# Substitutions in an antibody Fv against a RelE/ParE family toxin

The target was a type II toxin-antitoxin system toxin of the RelE/ParE family, from Cytophagales, possibly a single domain of the full protein.

Target sequence: MIVARVIWTEEAFVDLECIHEFIAQHSPKNAHQIIQNILSRTHQLEEFPQSGAIEQTLVKRNQEYRYLVEGNYKIIYSYHAQIQTVYIKVIFDTRSDPEELLKVT

Starting Fv: VH: EVQLVESGGGLVQPGGSLRLSCAASGFKFRRYSAHWVRQAPGKGLEWVASIFSLVDDKYYADSVKGRFTISADTSKNTAYLQMNSLRAEDTAVYYCARSLHMETSGPELAYWGQGTLVTVSS VL: DIQMTQSPSSLSASVGDRVTITCRASQSISNWLAWYQQKPGKAPKLLIYSTSTLLSGVPSRFSGSRSGTDFTLTISSLQPEDFATYYCQQRLSVTNNISTFGQGTKVEIK

In silico complex, binder last:
Amino acid sequence: MIVARVIWTEEAFVDLECIHEFIAQHSPKNAHQIIQNILSRTHQLEEFPQSGAIEQTLVKRNQEYRYLVEGNYKIIYSYHAQIQTVYIKVIFDTRSDPEELLKVT
Amino acid sequence: EVQLVESGGGLVQPGGSLRLSCAASGFKFRRYSAHWVRQAPGKGLEWVASIFSLVDDKYYADSVKGRFTISADTSKNTAYLQMNSLRAEDTAVYYCARSLHMETSGPELAYWGQGTLVTVSS
Amino acid sequence: DIQMTQSPSSLSASVGDRVTITCRASQSISNWLAWYQQKPGKAPKLLIYSTSTLLSGVPSRFSGSRSGTDFTLTISSLQPEDFATYYCQQRLSVTNNISTFGQGTKVEIK
Repeated sequence: MIVARVIWTEEAFVDLECIHEFIAQHSPKNAHQIIQNILSRTHQLEEFPQSGAIEQTLVKRNQEYRYLVEGNYKIIYSYHAQIQTVYIKVIFDTRSDPEELLKVT
Repeated sequence: EVQLVESGGGLVQPGGSLRLSCAASGFKFRRYSAHWVRQAPGKGLEWVASIFSLVDDKYYADSVKGRFTISADTSKNTAYLQMNSLRAEDTAVYYCARSLHMETSGPELAYWGQGTLVTVSS
Repeated sequence: DIQMTQSPSSLSASVGDRVTITCRASQSISNWLAWYQQKPGKAPKLLIYSTSTLLSGVPSRFSGSRSGTDFTLTISSLQPEDFATYYCQQRLSVTNNISTFGQGTKVEIK
């Protein structure tokens, strides 16, 4: 049973496009597969919007942020139960500086 | 401002072909799904086809499968509906529509073009 | 496939009336239903999505609700600009991203 809809923010979609373009310079096939894996990973949030781990770097925010992991990528999202909506906020490369997550708005 | 402008409608004989265009401005089709919905004269709305460019997925109503092809050219920010083997029952105003949000499945249609008339008649 | 059955097919009402339109889904679709308004010669206009969420700019006299597989569009006090045809639309990603409209309900001036 679908509990929530999953909406991508512009920032998260730009992250996804950047990931694709970066990898596609060397392997368009791998770029396509990674994008599909990330998208497939977020589909679980339709049924289980609170299944992601709490993002500890953002716990002092008014909004609870959670994440899923797919390969080297951390998918940061928020769940808004009153409107049954998950917003995908950031796709973060786990090999990058973790303090960049503090820019999530 | 989000705008969708359909073109390419007209009169065509049964068995003929026609290509509809939906030129978009104010957003990128790569990020939003595009949809074709038709309405026969005096009748209700009928969903025809959808393309989700993010996942490169295309979906068709049973009434048009094998005859119609939806596509998009992201460099021109334009969606297309190629209609082959046209029948009299395909006569309708064809609307192009865009999803409300950047979603990968079944979205609500928040932005609509003005429609283009396709008449299939001898 | 999920069928959407709207009722009534048409109704006549006066300005100021409370109007109720019902859409029944042939199986559970959770809250994933939208309502559209269409005036003659115009493209449809999205009013409500996710059962009860009003699109920005839609007057508060419009509301949506759900009981099981029955969905209701309510206009609390009909205005002259509300005479139109109303369509529901279902979304169900599990079955294949196929979109289905109800057959429409025409709201006419009495």

The site joined the target's N-terminal segment and strand (M1 to T9), the helical surface from E10 to H20, a further helical stretch from H32 to E46, and Q84. HC and LC mark the binder's heavy and light chain residues, numbered sequentially along each chain; all other residues are the target's.

Every structure was modeled, and every verdict on binding was a prediction from the modeled interface, never a measurement. Each mutant was built on the current lead, initially the starting Fv, and compared with it.

## LC S to E at position 50

Changing S to E at LC position 50, in CDR-L2, sharply reduced predicted binding. The serine had hydrogen-bonded to target R5, but the mutant could not be placed reliably. Although glutamate complements arginine, R5 already paired with HC E103 and HC E108, so another acid may have crowded the site.

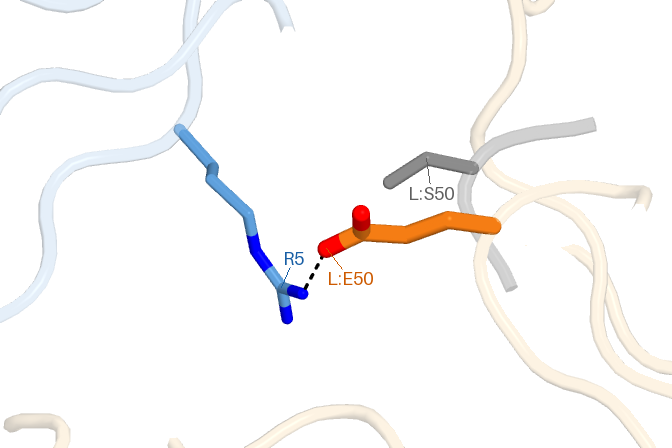
LC S to E at position 50 beside target R5, with the old side chain gray, the new one orange and target residues blue. Only one of the repeated predictions is pictured each time, with dashes for its possible hydrogen bonds; the text counts only contacts that most of the models share.

## LC W to S at position 32

Computed binding went down with W to S at LC position 32, in CDR-L1. The tryptophan had lain against target I2, A4, R5 and Q84. With serine the binding geometry was uncertain, probably because so small a side chain could not replace that broad surface.

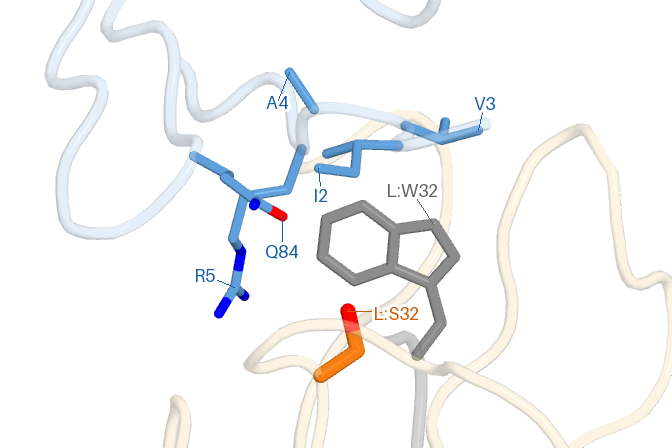
LC W to S at position 32, with target I2, V3, A4, R5 and Q84.

## HC L to F at position 54

The mutant with L to F at HC position 54, in CDR-H2, ranked better and became the current lead. Leucine had touched target F13, L16 and L39. Phenylalanine kept F13 and L16, gave up L39, and reached E17 and I35. The larger ring likely filled this mostly hydrophobic helical surface more fully.

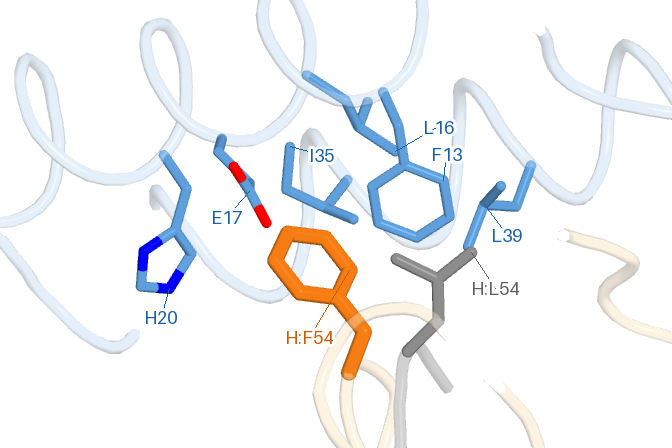
HC L to F at position 54 among target F13, L16, E17, H20, I35 and L39.

## HC S to Y at position 105 and LC N to P at position 97

Predicted binding improved when S to Y at HC position 105 (CDR-H3) was combined with N to P at LC position 97 (CDR-L3), and both were carried forward. HC position 105 traded a hydrogen bond to target E46 for ring contact with H43. LC position 97 had no persistent target contact before or after. Elsewhere, HC R30 gained a salt bridge to E17 and HC F52 met F13. Neither substitution was tested alone, so the credit could not be divided.

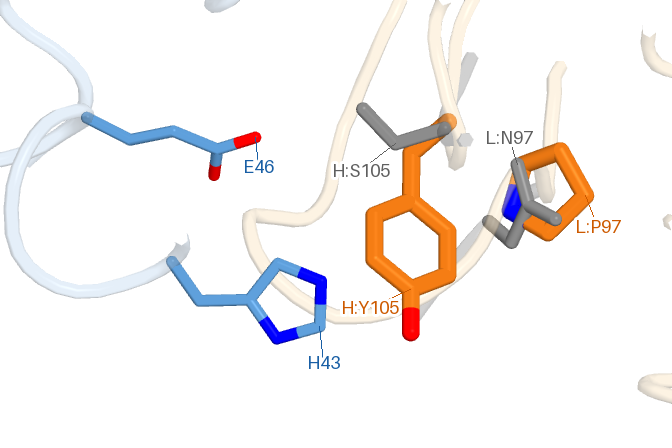
HC S to Y at position 105 and LC N to P at position 97, with target H43 and E46.

## HC D to Y at position 57 and LC W to F at position 32

Together, D to Y at HC position 57 (CDR-H2) and W to F at LC position 32 ranked far worse. The aspartate had only grazed target Q36, whereas tyrosine hydrogen-bonded to H20 and H32. However, the Fv shifted, and LC F32 kept none of the tryptophan's contacts, including a hydrogen bond to the I2 backbone that phenylalanine cannot donate. The new bonds apparently did not compensate, though either substitution could have driven the loss.

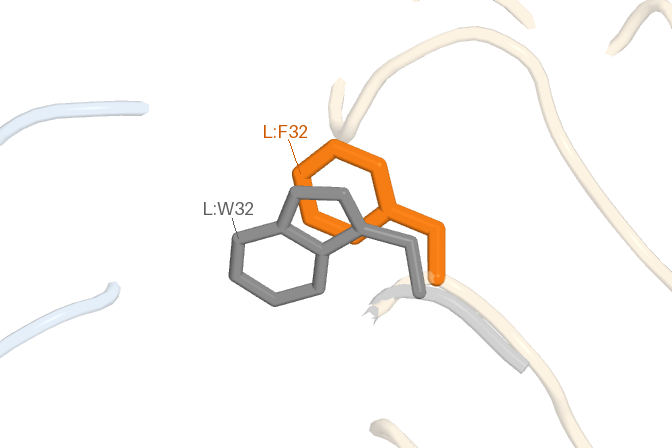
LC W to F at position 32, with the old binder laid onto the new pose and no target residue near enough to draw.

## HC R to L at position 30 and E to Q at position 103

Pairing R to L at HC position 30 (CDR-H1) with E to Q at HC position 103 (CDR-H3) was predicted to weaken binding greatly. Both removed salt bridges, to target E17 and R5 respectively. The leucine only brushed F13, and the glutamine left R5 and I7 for F13. HC M102 also lost its backbone hydrogen bond to W8. Lost charge pairing was a plausible cause, without singling out either position.

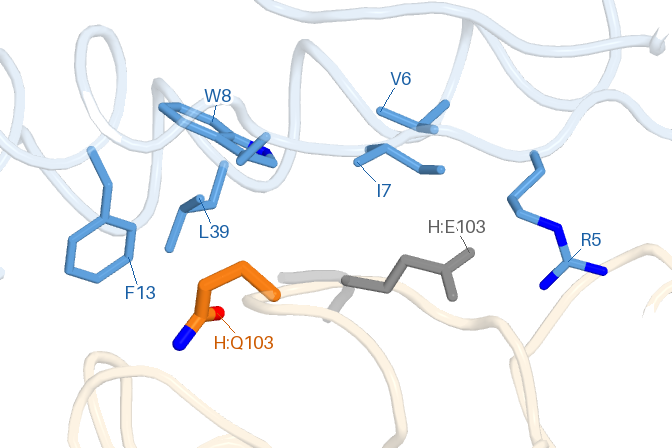
HC E to Q at position 103, with target R5, V6, I7, W8, F13 and L39.

## HC D to A at position 57

Computed binding fell steeply with D to A at HC position 57. The marginal contact with target Q36 disappeared, too small a change to explain the result. HC R30 also lost E17 and HC F52 lost F13. Both contacts had suffered in the tyrosine mutant too, suggesting that aspartate helped position the neighboring loops.

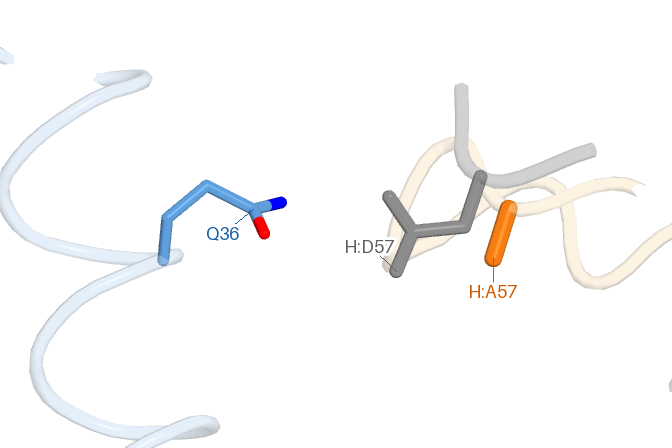
HC D to A at position 57 near target Q36.

## HC E to M at position 103

On its own, E to M at HC position 103 ranked far worse. Methionine abandoned target R5 and I7 for W8, F13 and L39, the Fv shifted, and the backbone bond between HC M102 and W8 was lost. Since glutamine had drifted similarly, the negative charge probably held CDR-H3 in register with the target strand.

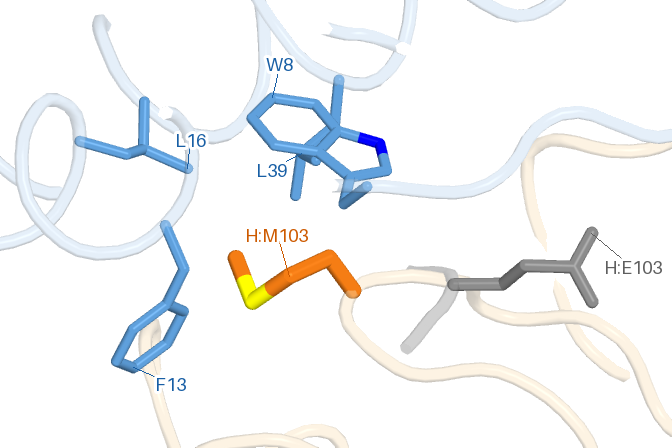
HC E to M at position 103 with target W8, F13, L16 and L39, the old binder laid onto the new pose.

## HC H to G at position 101 and LC V to P at position 94

Predicted binding was greatly reduced by H to G at HC position 101 (CDR-H3) together with V to P at LC position 94 (CDR-L3). Histidine had rested on target I7, and valine on I2 and E46. The mutant yielded no dependable arrangement. Glycine removes a side chain and proline restricts the backbone, so either could have disturbed its loop.

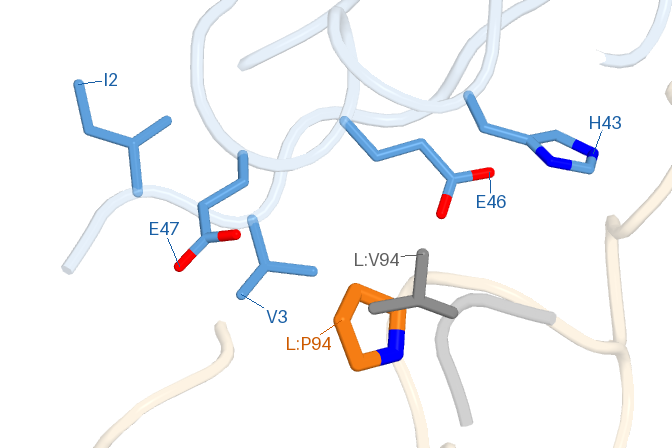
LC V to P at position 94, with target I2, V3, H43, E46 and E47.

## HC E to S at position 108

Substituting E to S at HC position 108, in CDR-H3, sent computed binding far down. The glutamate had formed a salt bridge with target R5, and without it the model could not settle the complex. HC E103 alone was apparently not enough to hold that arginine.

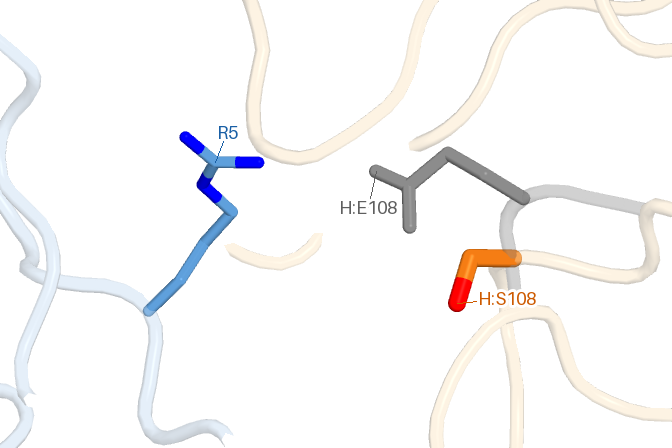
HC E to S at position 108 beside target R5.

## HC R to L at position 30 and LC N to P at position 31

The mutant combining R to L at HC position 30 with N to P at LC position 31 (CDR-L1) ranked far worse. Leucine still touched target E17 but could not form the salt bridge. Proline lost the hydrogen bond to Q84, and neighboring LC W32 slipped from I2 toward V3. The HC substitution was never tested alone, so its share remained unknown.

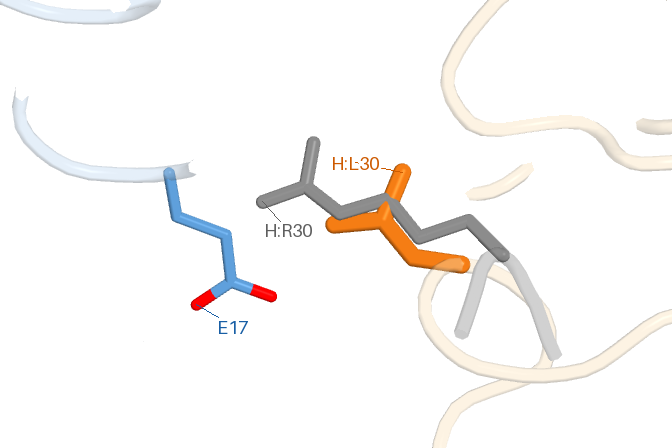
HC R to L at position 30 beside target E17.

## HC T to S at position 104

A large drop in predicted binding followed T to S at HC position 104, in CDR-H3. Threonine had lightly touched target L39 and H43; serine made no lasting contact. The HC E103 salt bridge to R5, the LC N31 bond to Q84 and the HC F52 contact with F13 also vanished. Such widespread losses suggested that the branched side chain helped shape the loop.

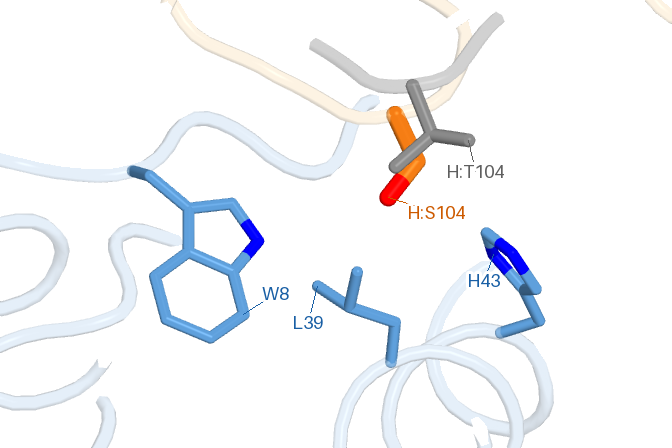
HC T to S at position 104, with target W8, L39 and H43.

## LC R to D at position 91

The charge reversal R to D at LC position 91, in CDR-L3, was predicted to weaken binding severely. Arginine had sat near the like-charged target R5 while forming a salt bridge with E46. The mutant's placement was unreliable. Any relief near R5 was probably outweighed by putting an acid near E46 and the binder's own glutamates.

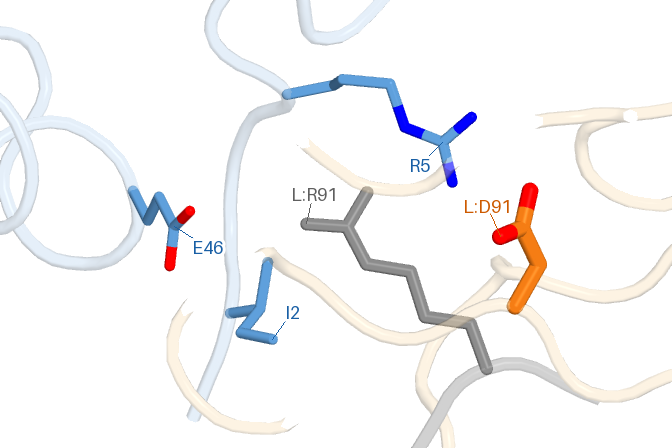
LC R to D at position 91, with target I2, R5 and E46.

## HC H to F at position 101

Computed binding went up with H to F at HC position 101, and this mutant became the current lead. Phenylalanine retained the contact with target I7 and added R5. A less polar ring likely suited the isoleucine and the arginine's aliphatic stem, consistent with the poor showing of the glycine-containing mutant.

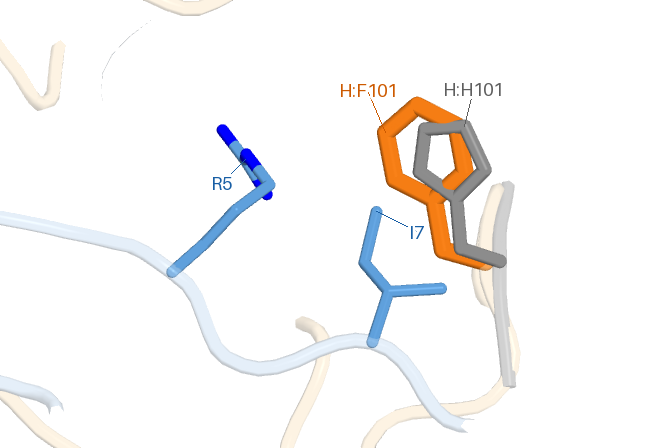
HC H to F at position 101 against target R5 and I7.

## LC W to H at position 32

With W to H at LC position 32, predicted binding was much reduced. Histidine hydrogen-bonded to the backbone of target V3 and R5 and still touched A4 and R5, but lost I2 and Q84. HC R30 also lost its bridge to E17. Every replacement here was smaller than tryptophan, suggesting that the full indole was needed to span the patch.

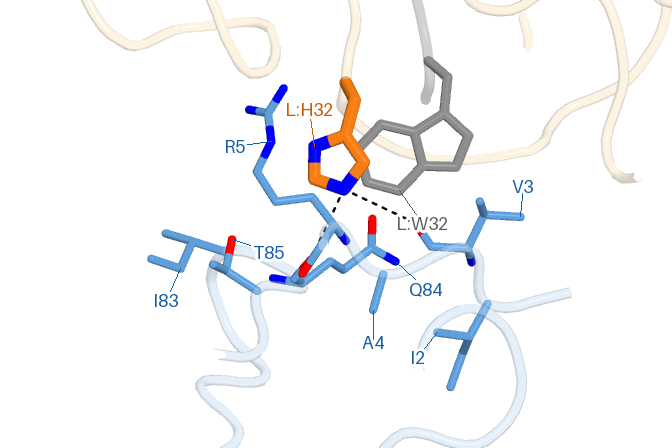
LC W to H at position 32, with target I2, V3, A4, R5, I83, Q84 and T85.

## LC I to F at position 29

The I to F substitution at LC position 29, in CDR-L1, ranked worse. Isoleucine had made no consistent target contact. Phenylalanine reached target V3, but LC W32 lost its hydrogen bond to the I2 backbone and HC E103 lay less closely against R5. The added bulk may have nudged the loop out of place.

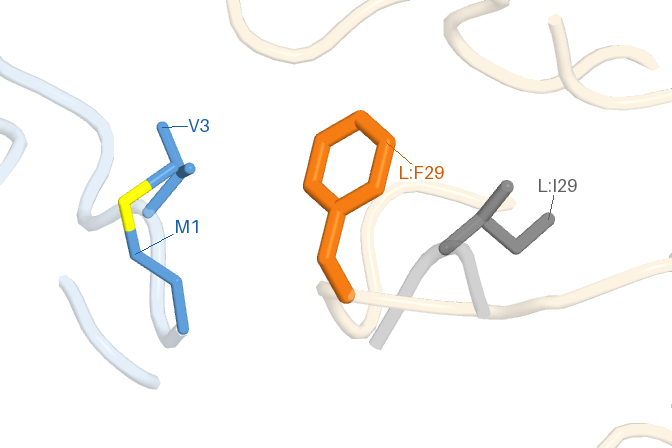
LC I to F at position 29 with target M1 and V3, the old binder laid onto the new pose.

## The final design and what the predictions favored

The best design carried HC L to F at position 54, HC H to F at position 101, HC S to Y at position 105 and LC N to P at position 97. It ranked far better than the starting Fv, and its interface was modeled with confidence.

Final Fv: VH: EVQLVESGGGLVQPGGSLRLSCAASGFKFRRYSAHWVRQAPGKGLEWVASIFSFVDDKYYADSVKGRFTISADTSKNTAYLQMNSLRAEDTAVYYCARSLFMETYGPELAYWGQGTLVTVSS VL: DIQMTQSPSSLSASVGDRVTITCRASQSISNWLAWYQQKPGKAPKLLIYSTSTLLSGVPSRFSGSRSGTDFTLTISSLQPEDFATYYCQQRLSVTNPISTFGQGTKVEIK

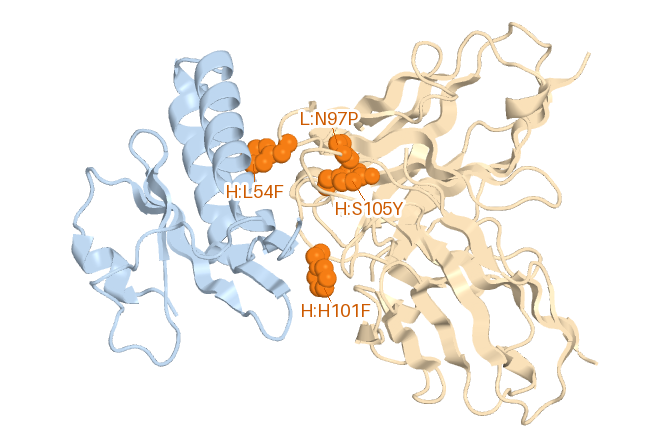
The whole final complex, with the target pale blue, the binder pale orange and side chains that differ from the start as orange spheres.

The predictions favored surrounding target R5 with acids at HC positions 103 and 108, a small hydroxyl at LC position 50 and phenylalanine at HC position 101, which also covered I7. Nearby, HC M102 bonded backbone to backbone with W8. The target's N-terminal segment and Q84 were best served by LC W32, flanked by LC N31.

On the helices, the models favored phenylalanine at HC position 54 against F13, L16 and I35. Arginines met the target's acids: HC R30 and HC R31 at E17, HC R31 at E10, and LC R91 at E46.

The predictions argued against removing those charge pairs, adding acids at LC positions 50 or 91, shrinking LC W32 or enlarging LC I29. They also favored keeping HC D57 and HC T104 despite their faint contacts. New contacts did not raise predicted binding when they came at the expense of those holding the target's N-terminal segment and strand.